Swapping side chains on a minibinder for aconitate isomerase

The target was aconitate isomerase from Actinomycetes, with this sequence: MDRDISGLSSMATRPVLAELSEHIRLVHGLPVRFDSAGGVEIARRVREGAEADLLVLADGALAELEKEGHILEGTTRPLWISQVVAAAAKGTPVPALGSESDLRAALTSAEGIAYSTGPSGTALIDLITRLDLADTLSDRLVQAQPGVPAGSLLASGRADLAFQQHSELMNLPGVVVIGPLPGDTAISSTFSGGVLTASSRPGLAREVLDLLGSDAASRTARARGMRAAGD

The starting minibinder was: MSNLELMQEAATEIFKEALEEAKGKSREEKEEILDEYFSKYSSDEQETLYDIMKGKPEDGAELTPEAKEAIKDFFNS

Folding the sequences together gives this model.
Amino acid sequence: MDRDISGLSSMATRPVLAELSEHIRLVHGLPVRFDSAGGVEIARRVREGAEADLLVLADGALAELEKEGHILEGTTRPLWISQVVAAAAKGTPVPALGSESDLRAALTSAEGIAYSTGPSGTALIDLITRLDLADTLSDRLVQAQPGVPAGSLLASGRADLAFQQHSELMNLPGVVVIGPLPGDTAISSTFSGGVLTASSRPGLAREVLDLLGSDAASRTARARGMRAAGD
Amino acid sequence: MSNLELMQEAATEIFKEALEEAKGKSREEKEEILDEYFSKYSSDEQETLYDIMKGKPEDGAELTPEAKEAIKDFFNS
Repeated sequence: MDRDISGLSSMATRPVLAELSEHIRLVHGLPVRFDSAGGVEIARRVREGAEADLLVLADGALAELEKEGHILEGTTRPLWISQVVAAAAKGTPVPALGSESDLRAALTSAEGIAYSTGPSGTALIDLITRLDLADTLSDRLVQAQPGVPAGSLLASGRADLAFQQHSELMNLPGVVVIGPLPGDTAISSTFSGGVLTASSRPGLAREVLDLLGSDAASRTARARGMRAAGD
Repeated sequence: MSNLELMQEAATEIFKEALEEAKGKSREEKEEILDEYFSKYSSDEQETLYDIMKGKPEDGAELTPEAKEAIKDFFNS
């Protein structure tokens, strides 16, 4: 193999893919490297004929590229799921989140609700609007500035409830993850992989994709706050 | 102010802050420098920052004049 097996991905899966690429290189002898960027930019590169072997994107974007003929038929598979979770400051009461009724009670009882500047924050505001709580909560919503985790507002006392992807909250000091949002209020994204039709090495690309879907890869994803698609 | 406007302000500040470090470097080296600055942001914020860097903010929005100038200065430095 004269060059690395190359993949393209969005930013959500970059940490998992970086760790797995290192593991695959060291344990399986397959030199794989992923380039990550914004999902819109990655999709554009694929449409323009980028020379790469593998793609990992959110389901919707990957499905569109598959319809357009950019994914080798039969290779698409779900890999990992990213979820928005609720969190509270360590040592404070933890509200129930087992039902929409529980979520409504948690939101309306909070004096400050932290959310992010990114798409996960937009998704939370859309959910609050869909629940008809936008007016009720308007003075309690606290948006974290760019680069500030929503969970850091718990420590500063600006909020008593915070929402962001599990991976962004799980390692913050003084923050306890309560859990994902229940049932139809869930905010999640499934990330799937596929072999690009542009690949000159589809057999090796399939081997890497199988490893990305392995039990060992699932353990890596869970350690970084994602679920395996088979969970 | 919209989330995209906030992110463009953040991006502008990043390009200005990283400018001296990037001076005289190759395009590839400049992108590596930005990777380090962007890594401090959440993954979905990083998506937006990379889109801004490439001049293609989501939903077809245009870059602010400040962001355009900061990007130009950074990559021409």

All structures and binding outcomes here were predicted by computer, and none was measured.

The first mutant combined L6V and S43L. Binder Leu6 rested against target Thr117 and Pro146, while the backbone of binder Ser43 hydrogen-bonded to target Glu168. The pair was predicted to be harmless but no better, so the starting design remained the current lead. Val6 kept the same neighbors, and Leu43 reached target Ala12 and Pro15. The Glu168 bond survived, probably because it needed only the binder's backbone.

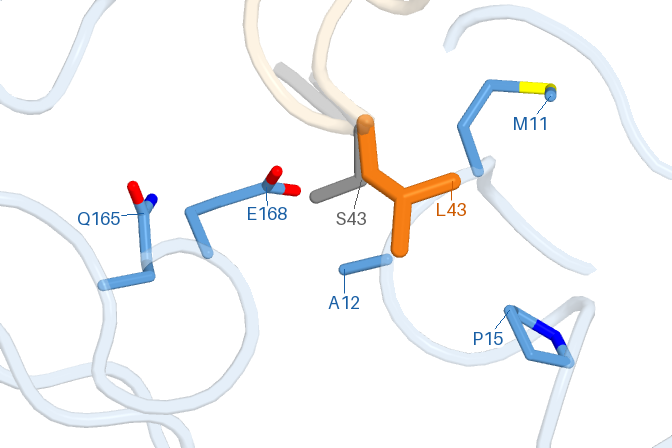
S43L beside target Ala12, Pro15 and Glu168, with the old side chain in gray, the new one in orange and target residues in blue. Each close-up shows one of several predicted models, with close polar atoms joined by dashes; the text goes by what most predictions agree on, which may be fewer bonds.

Next came D51Q and K56E. Binder Asp51 grazed target Gly38, Val40 and Glu41, and binder Lys56 brushed target Arg44. The prediction hardly moved, and neither swap was kept. Gln51 only skimmed Val40 and Glu56 had no lasting contact, suggesting little had been at stake.

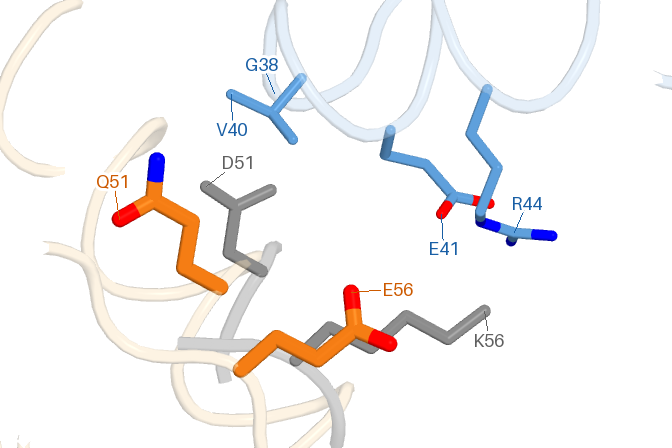
D51Q and K56E with target Gly38, Val40, Glu41 and Arg44.

T48V replaced a threonine in the binder's third helix that had no consistent target partner. It was predicted to be helpful and joined the current lead. Valine has a methyl where threonine has a hydroxyl, and Val48 settled against target Pro119, whose nonpolar ring likely suited the greasier side chain.

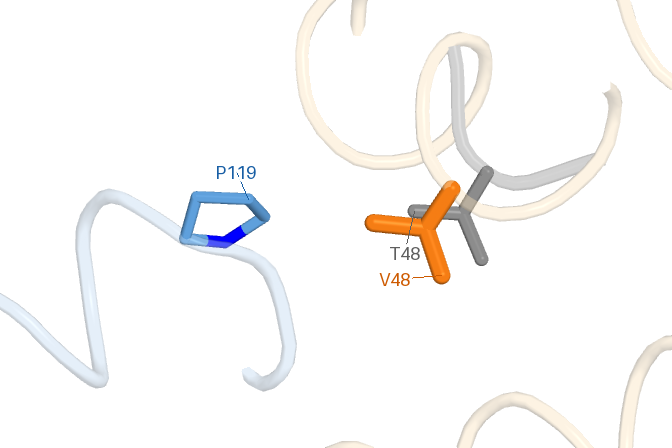
T48V beside target Pro119.

E45D and E47R changed the same helix. Binder Glu45 lay against target Pro146 and hydrogen-bonded to the Gly147 backbone. Binder Glu47 touched target Ser10, Met11 and Gly38 and bonded to the backbones of Met11 and Gly39. The mutant was predicted to be very harmful and was dropped. Asp45 bonded to target Thr117 instead, and Arg47 leaned on target Met11 and Pro119. Losing both glutamates' backbone bonds was a plausible cause.

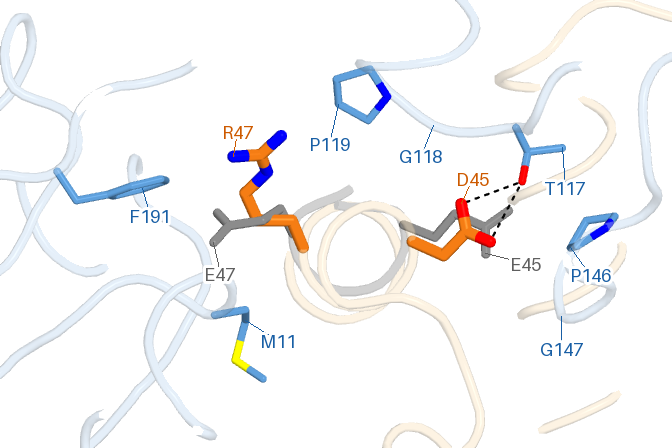
E47R and E45D among target Met11, Thr117, Pro119, Pro146 and Gly147.

Another mutant paired K54E with P65D. Binder Lys54 touched target Glu41, while Pro65, in the binder's fourth helix, had no regular target contact. Predicted to be harmless without helping, the pair was left behind. Asp65 found no partner, and Glu54 still touched Glu41 despite their matching charges, so charge there seemed to matter little.

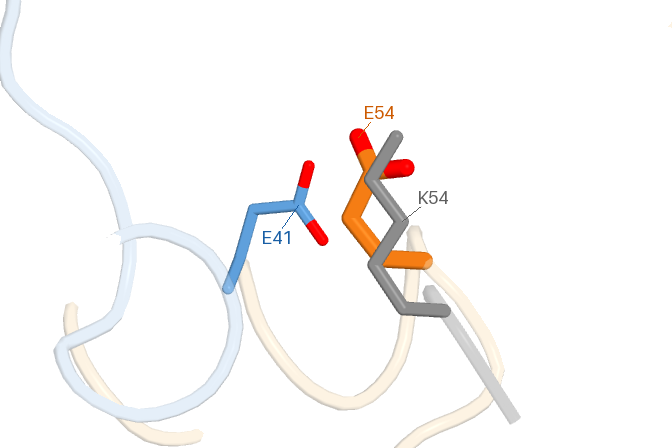
K54E beside target Glu41.

S43R, D44W and D51W put three large residues into the binder. Ser43 had its backbone bond to target Glu168, and Asp51 touched target Val40. Binder Asp44 nestled against target Gly118 and Pro119, hydrogen-bonding to Ser120 and Gln165. The predicted effect was severely harmful, and the current lead stood. The mutant could not be placed reliably on the target. Crowding at Asp44's polar site was one possibility, but no single swap could be blamed.

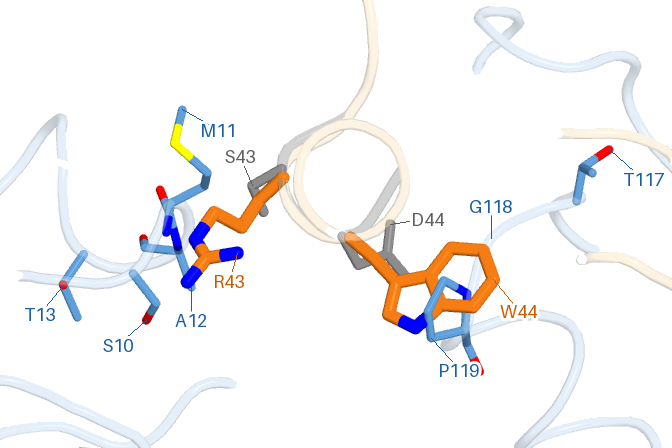
D44W and S43R laid onto the earlier design's pose, near target Met11, Ala12, Gly118 and Pro119.

In the binder's first helix, N3Y came with L6N. Both old residues touched target Thr117, and Asn3 hydrogen-bonded to its backbone and to target Thr122 and Gln143. This pair was predicted to be very harmful and was discarded. Tyr3 lay across target Gly118, Pro119 and Thr122 without those bonds, and Asn6 made only glancing contact. The ring's packing apparently could not repay the lost bonds and leucine contact.

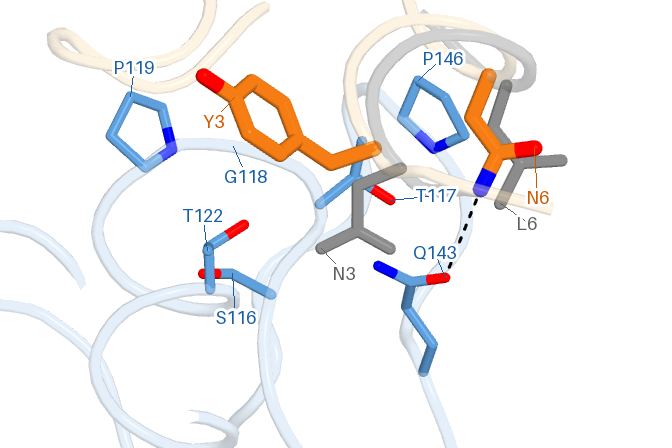
N3Y and L6N with target Thr117, Pro119, Thr122 and Gln143.

E47D, K56Y and P57A arrived together. Binder Glu47 held the backbones of target Met11 and Gly39, whereas Lys56 and Pro57, in a binder loop, had no stable target contacts. The trio was predicted to be helpful and became the current lead. Asp47 kept the Met11 bond, Ala57 stayed free, and Tyr56 lay against target Val40, Glu41 and Arg44, hydrogen-bonding to the arginine. Unchanged binder Asp51 also gained bonds to the backbones of target Gly39 and Val40. Either the tyrosine or the better-seated aspartate could explain the gain.

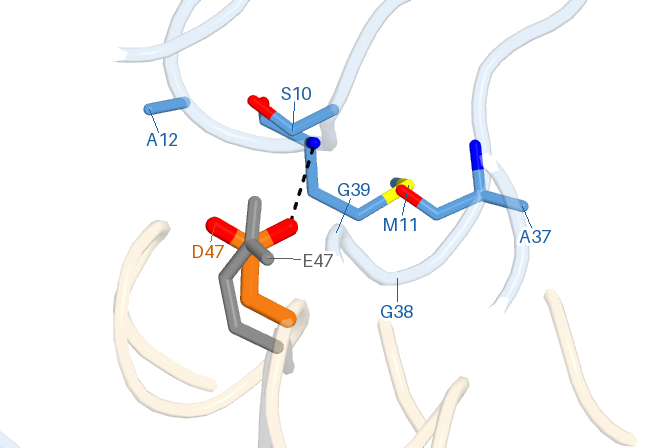
E47D among target Ser10, Met11, Gly38 and Gly39.

The following mutant carried K40Q, S43R and D51R. Binder Lys40 grazed target Gly147, binder Ser43 bonded to target Glu168, and binder Asp51 now held the backbones of target Gly39, Val40 and Glu41. It was predicted to be highly harmful and went no further. No trustworthy bound arrangement emerged. Arginine cannot accept hydrogen bonds from backbone NH groups as aspartate does, which may have mattered, though S43R was also a suspect.

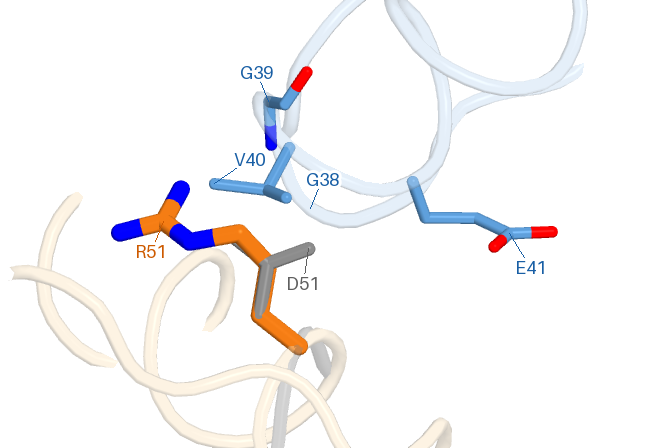
D51R laid onto the earlier design's pose, beside target Gly38, Gly39, Val40 and Glu41.

A10M, S42V and D51N altered binder Ala10, which touched target Pro146, binder Ser42, which touched target Glu168, and the same backbone-holding Asp51. The combination was predicted to be very harmful and was rejected. Its placement was too uncertain to read contacts from. Added bulk at either small residue, or the loss of Asp51's charge, might have been responsible.

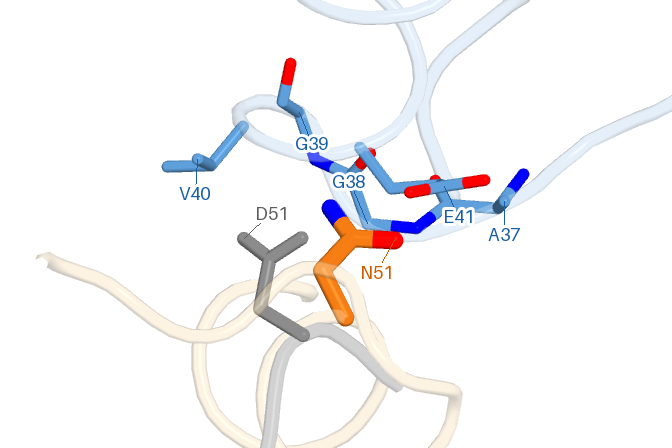
D51N laid onto the earlier design's pose, near target Gly39, Val40 and Glu41.

Y50M and D51S changed binder Tyr50, which rested on target Met11, along with Asp51 and its backbone grip. The prediction marked them as harmful, and neither was retained. Met50 touched target Met11 and Ala37, and binder Asp35 formed a salt bridge with target Arg14, but Ser51 scarcely reached target Val40. The missing backbone bonds were the likelier cause. D51Q had presumably been tolerated because those bonds had not yet formed.

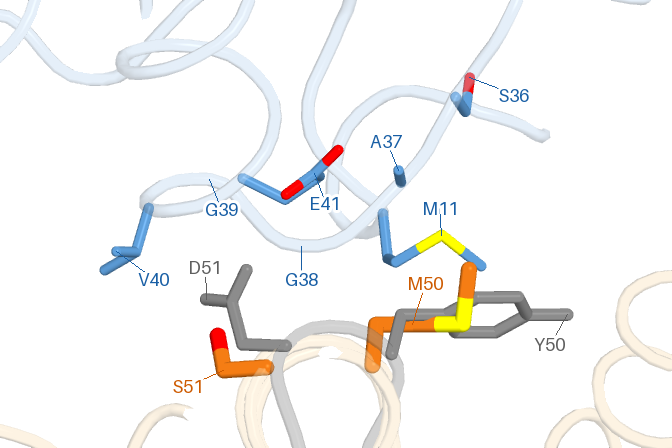
Y50M and D51S with target Met11, Ala37, Gly39 and Val40.

E69Q removed a charge from the binder's fourth helix, where Glu69 had no steady target partner. It was predicted to be neutral and was not adopted. Gln69 likewise stayed out of the interface, which probably explained the indifference.

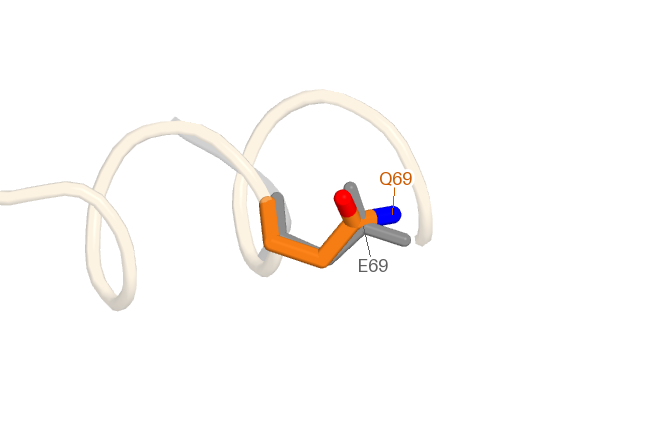
E69Q, with no target residue close enough to draw.

Y50K was then combined with K54E. Binder Tyr50 touched target Met11, and binder Lys54 touched target Glu41 while sitting near the similarly positive target Arg45. Predicted to be helpful, both entered the current lead. Lys50 lay along target Met11 and Ala37, and binder Asp47 gained contact with target Gly38 and a bond to the Gly39 backbone. Glu54 exchanged one like-charge neighbor, Arg45, for another, Glu41. Better seating of Asp47 may have helped, but neither swap was tested alone.

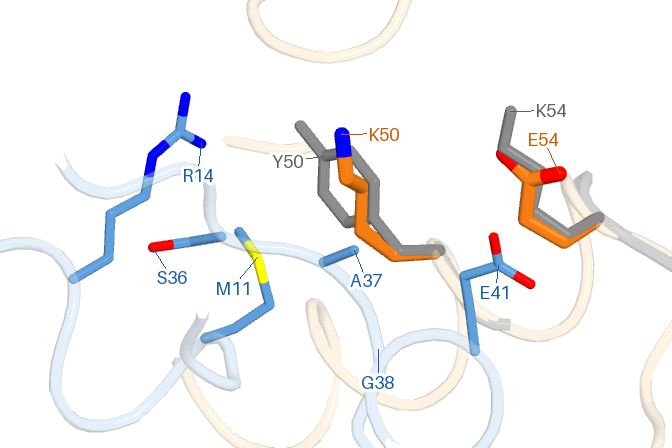
Y50K and K54E near target Met11, Ala37, Gly38 and Glu41.

A61G and E62K changed two binder loop residues with no sustained target contact. They were predicted to be harmful and were set aside. Neither new residue engaged the target, but binder Asp51 lost its bond to target Gly39. An indirect effect through the loop was possible, though the contacts did not show how.

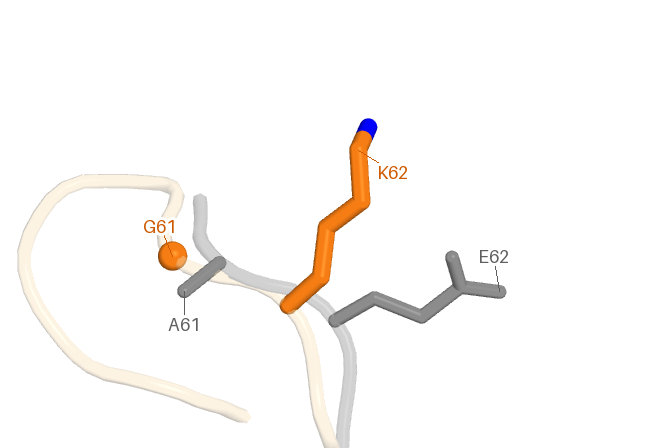
A61G and E62K, with no target residue near enough to show.

T12I and K16E fell in the binder's first helix, where neither Thr12 nor Lys16 regularly met the target. This mutant was predicted to be helpful and took over as the current lead. The new residues also stayed off the target. Elsewhere, binder Asn3 regained its bond to the target Thr117 backbone and binder Asp44 its contact with target Gly118, while binder Glu45 lost contact with Thr117. These shifts did not clearly explain the gain.

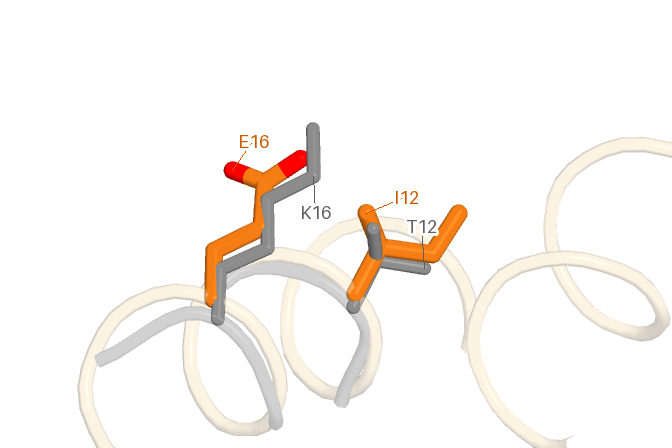
T12I and K16E, with no target residue in drawing range.

Y41S shrank binder Tyr41, a loop residue lying against target Pro146 and Gly147. The swap was predicted to be harmful, so tyrosine stayed. Ser41 only brushed Gly147, and binder Glu45 lost its contact with Pro146. Aromatic rings pack well against proline, and serine was probably too small to cover that surface.

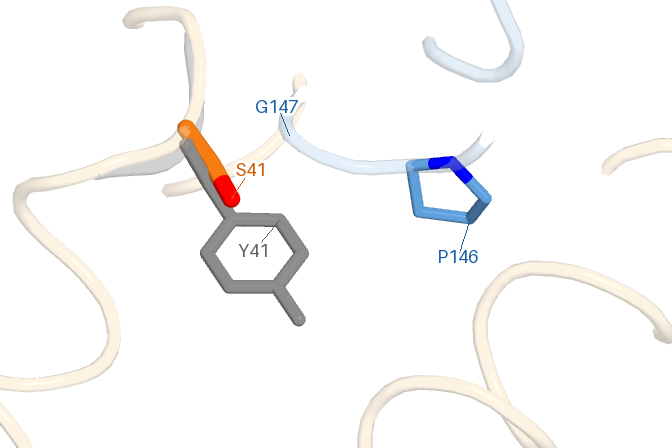
Y41S beside target Pro146 and Gly147.

D44Y replaced binder Asp44, which touched target Gly118 and Pro119 and bonded to Ser120 and Gln165. Its predicted effect was harmful, leaving the current lead unchanged. Tyr44 reached target Ala12, Pro119, Gln165 and Glu168 and bonded to target Ser82, but the aspartate's bonds vanished, as did binder Ser43's backbone bond to Glu168. The site seemed to prefer a compact polar fit to broader contact.

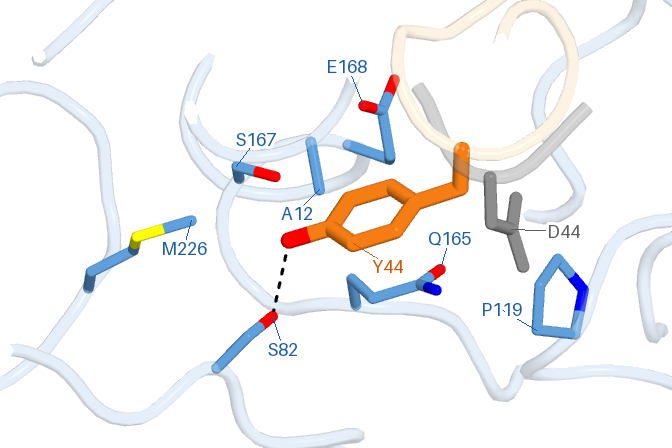
D44Y among target Ala12, Ser82, Pro119, Gln165 and Glu168.

The best design overall carried T12I, K16E, E47D, T48V, Y50K, K54E, K56Y and P57A. It had a confidently modelled interface and was predicted to bind far better than the start.

Its sequence was: MSNLELMQEAAIEIFEEALEEAKGKSREEKEEILDEYFSKYSSDEQDVLKDIMEGYAEDGAELTPEAKEAIKDFFNS

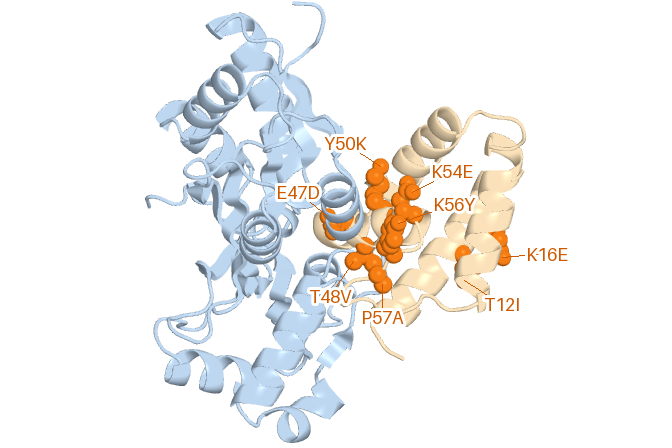
The whole final complex, with the target in pale blue, the binder in pale orange and side chains that differ from the start as orange spheres.

The predictions favored a binder whose third helix offered acidic side chains to the target's backbone: Asp44 to target Ser120, Glu45 to target Gly147, Asp47 to target Met11 and Gly39, and Asp51 to target Gly39 through Glu41. Single swaps supported Asp44, a small nonpolar Val48 against target Pro119 and an aromatic Tyr41 over target Pro146. Combined swaps gave less direct support to hydrogen-bonding Asn3 and nonpolar Leu6 near target Thr117, Lys50 along target Met11, and Tyr56 beside target Arg44.

They disfavored aromatic bulk at binder position 44 and serine at 41, along with mutants that put arginine at 43 or 47 or replaced Asp51 once it held the target's backbone. Swaps away from the interface went either way, so they could not be assumed harmless.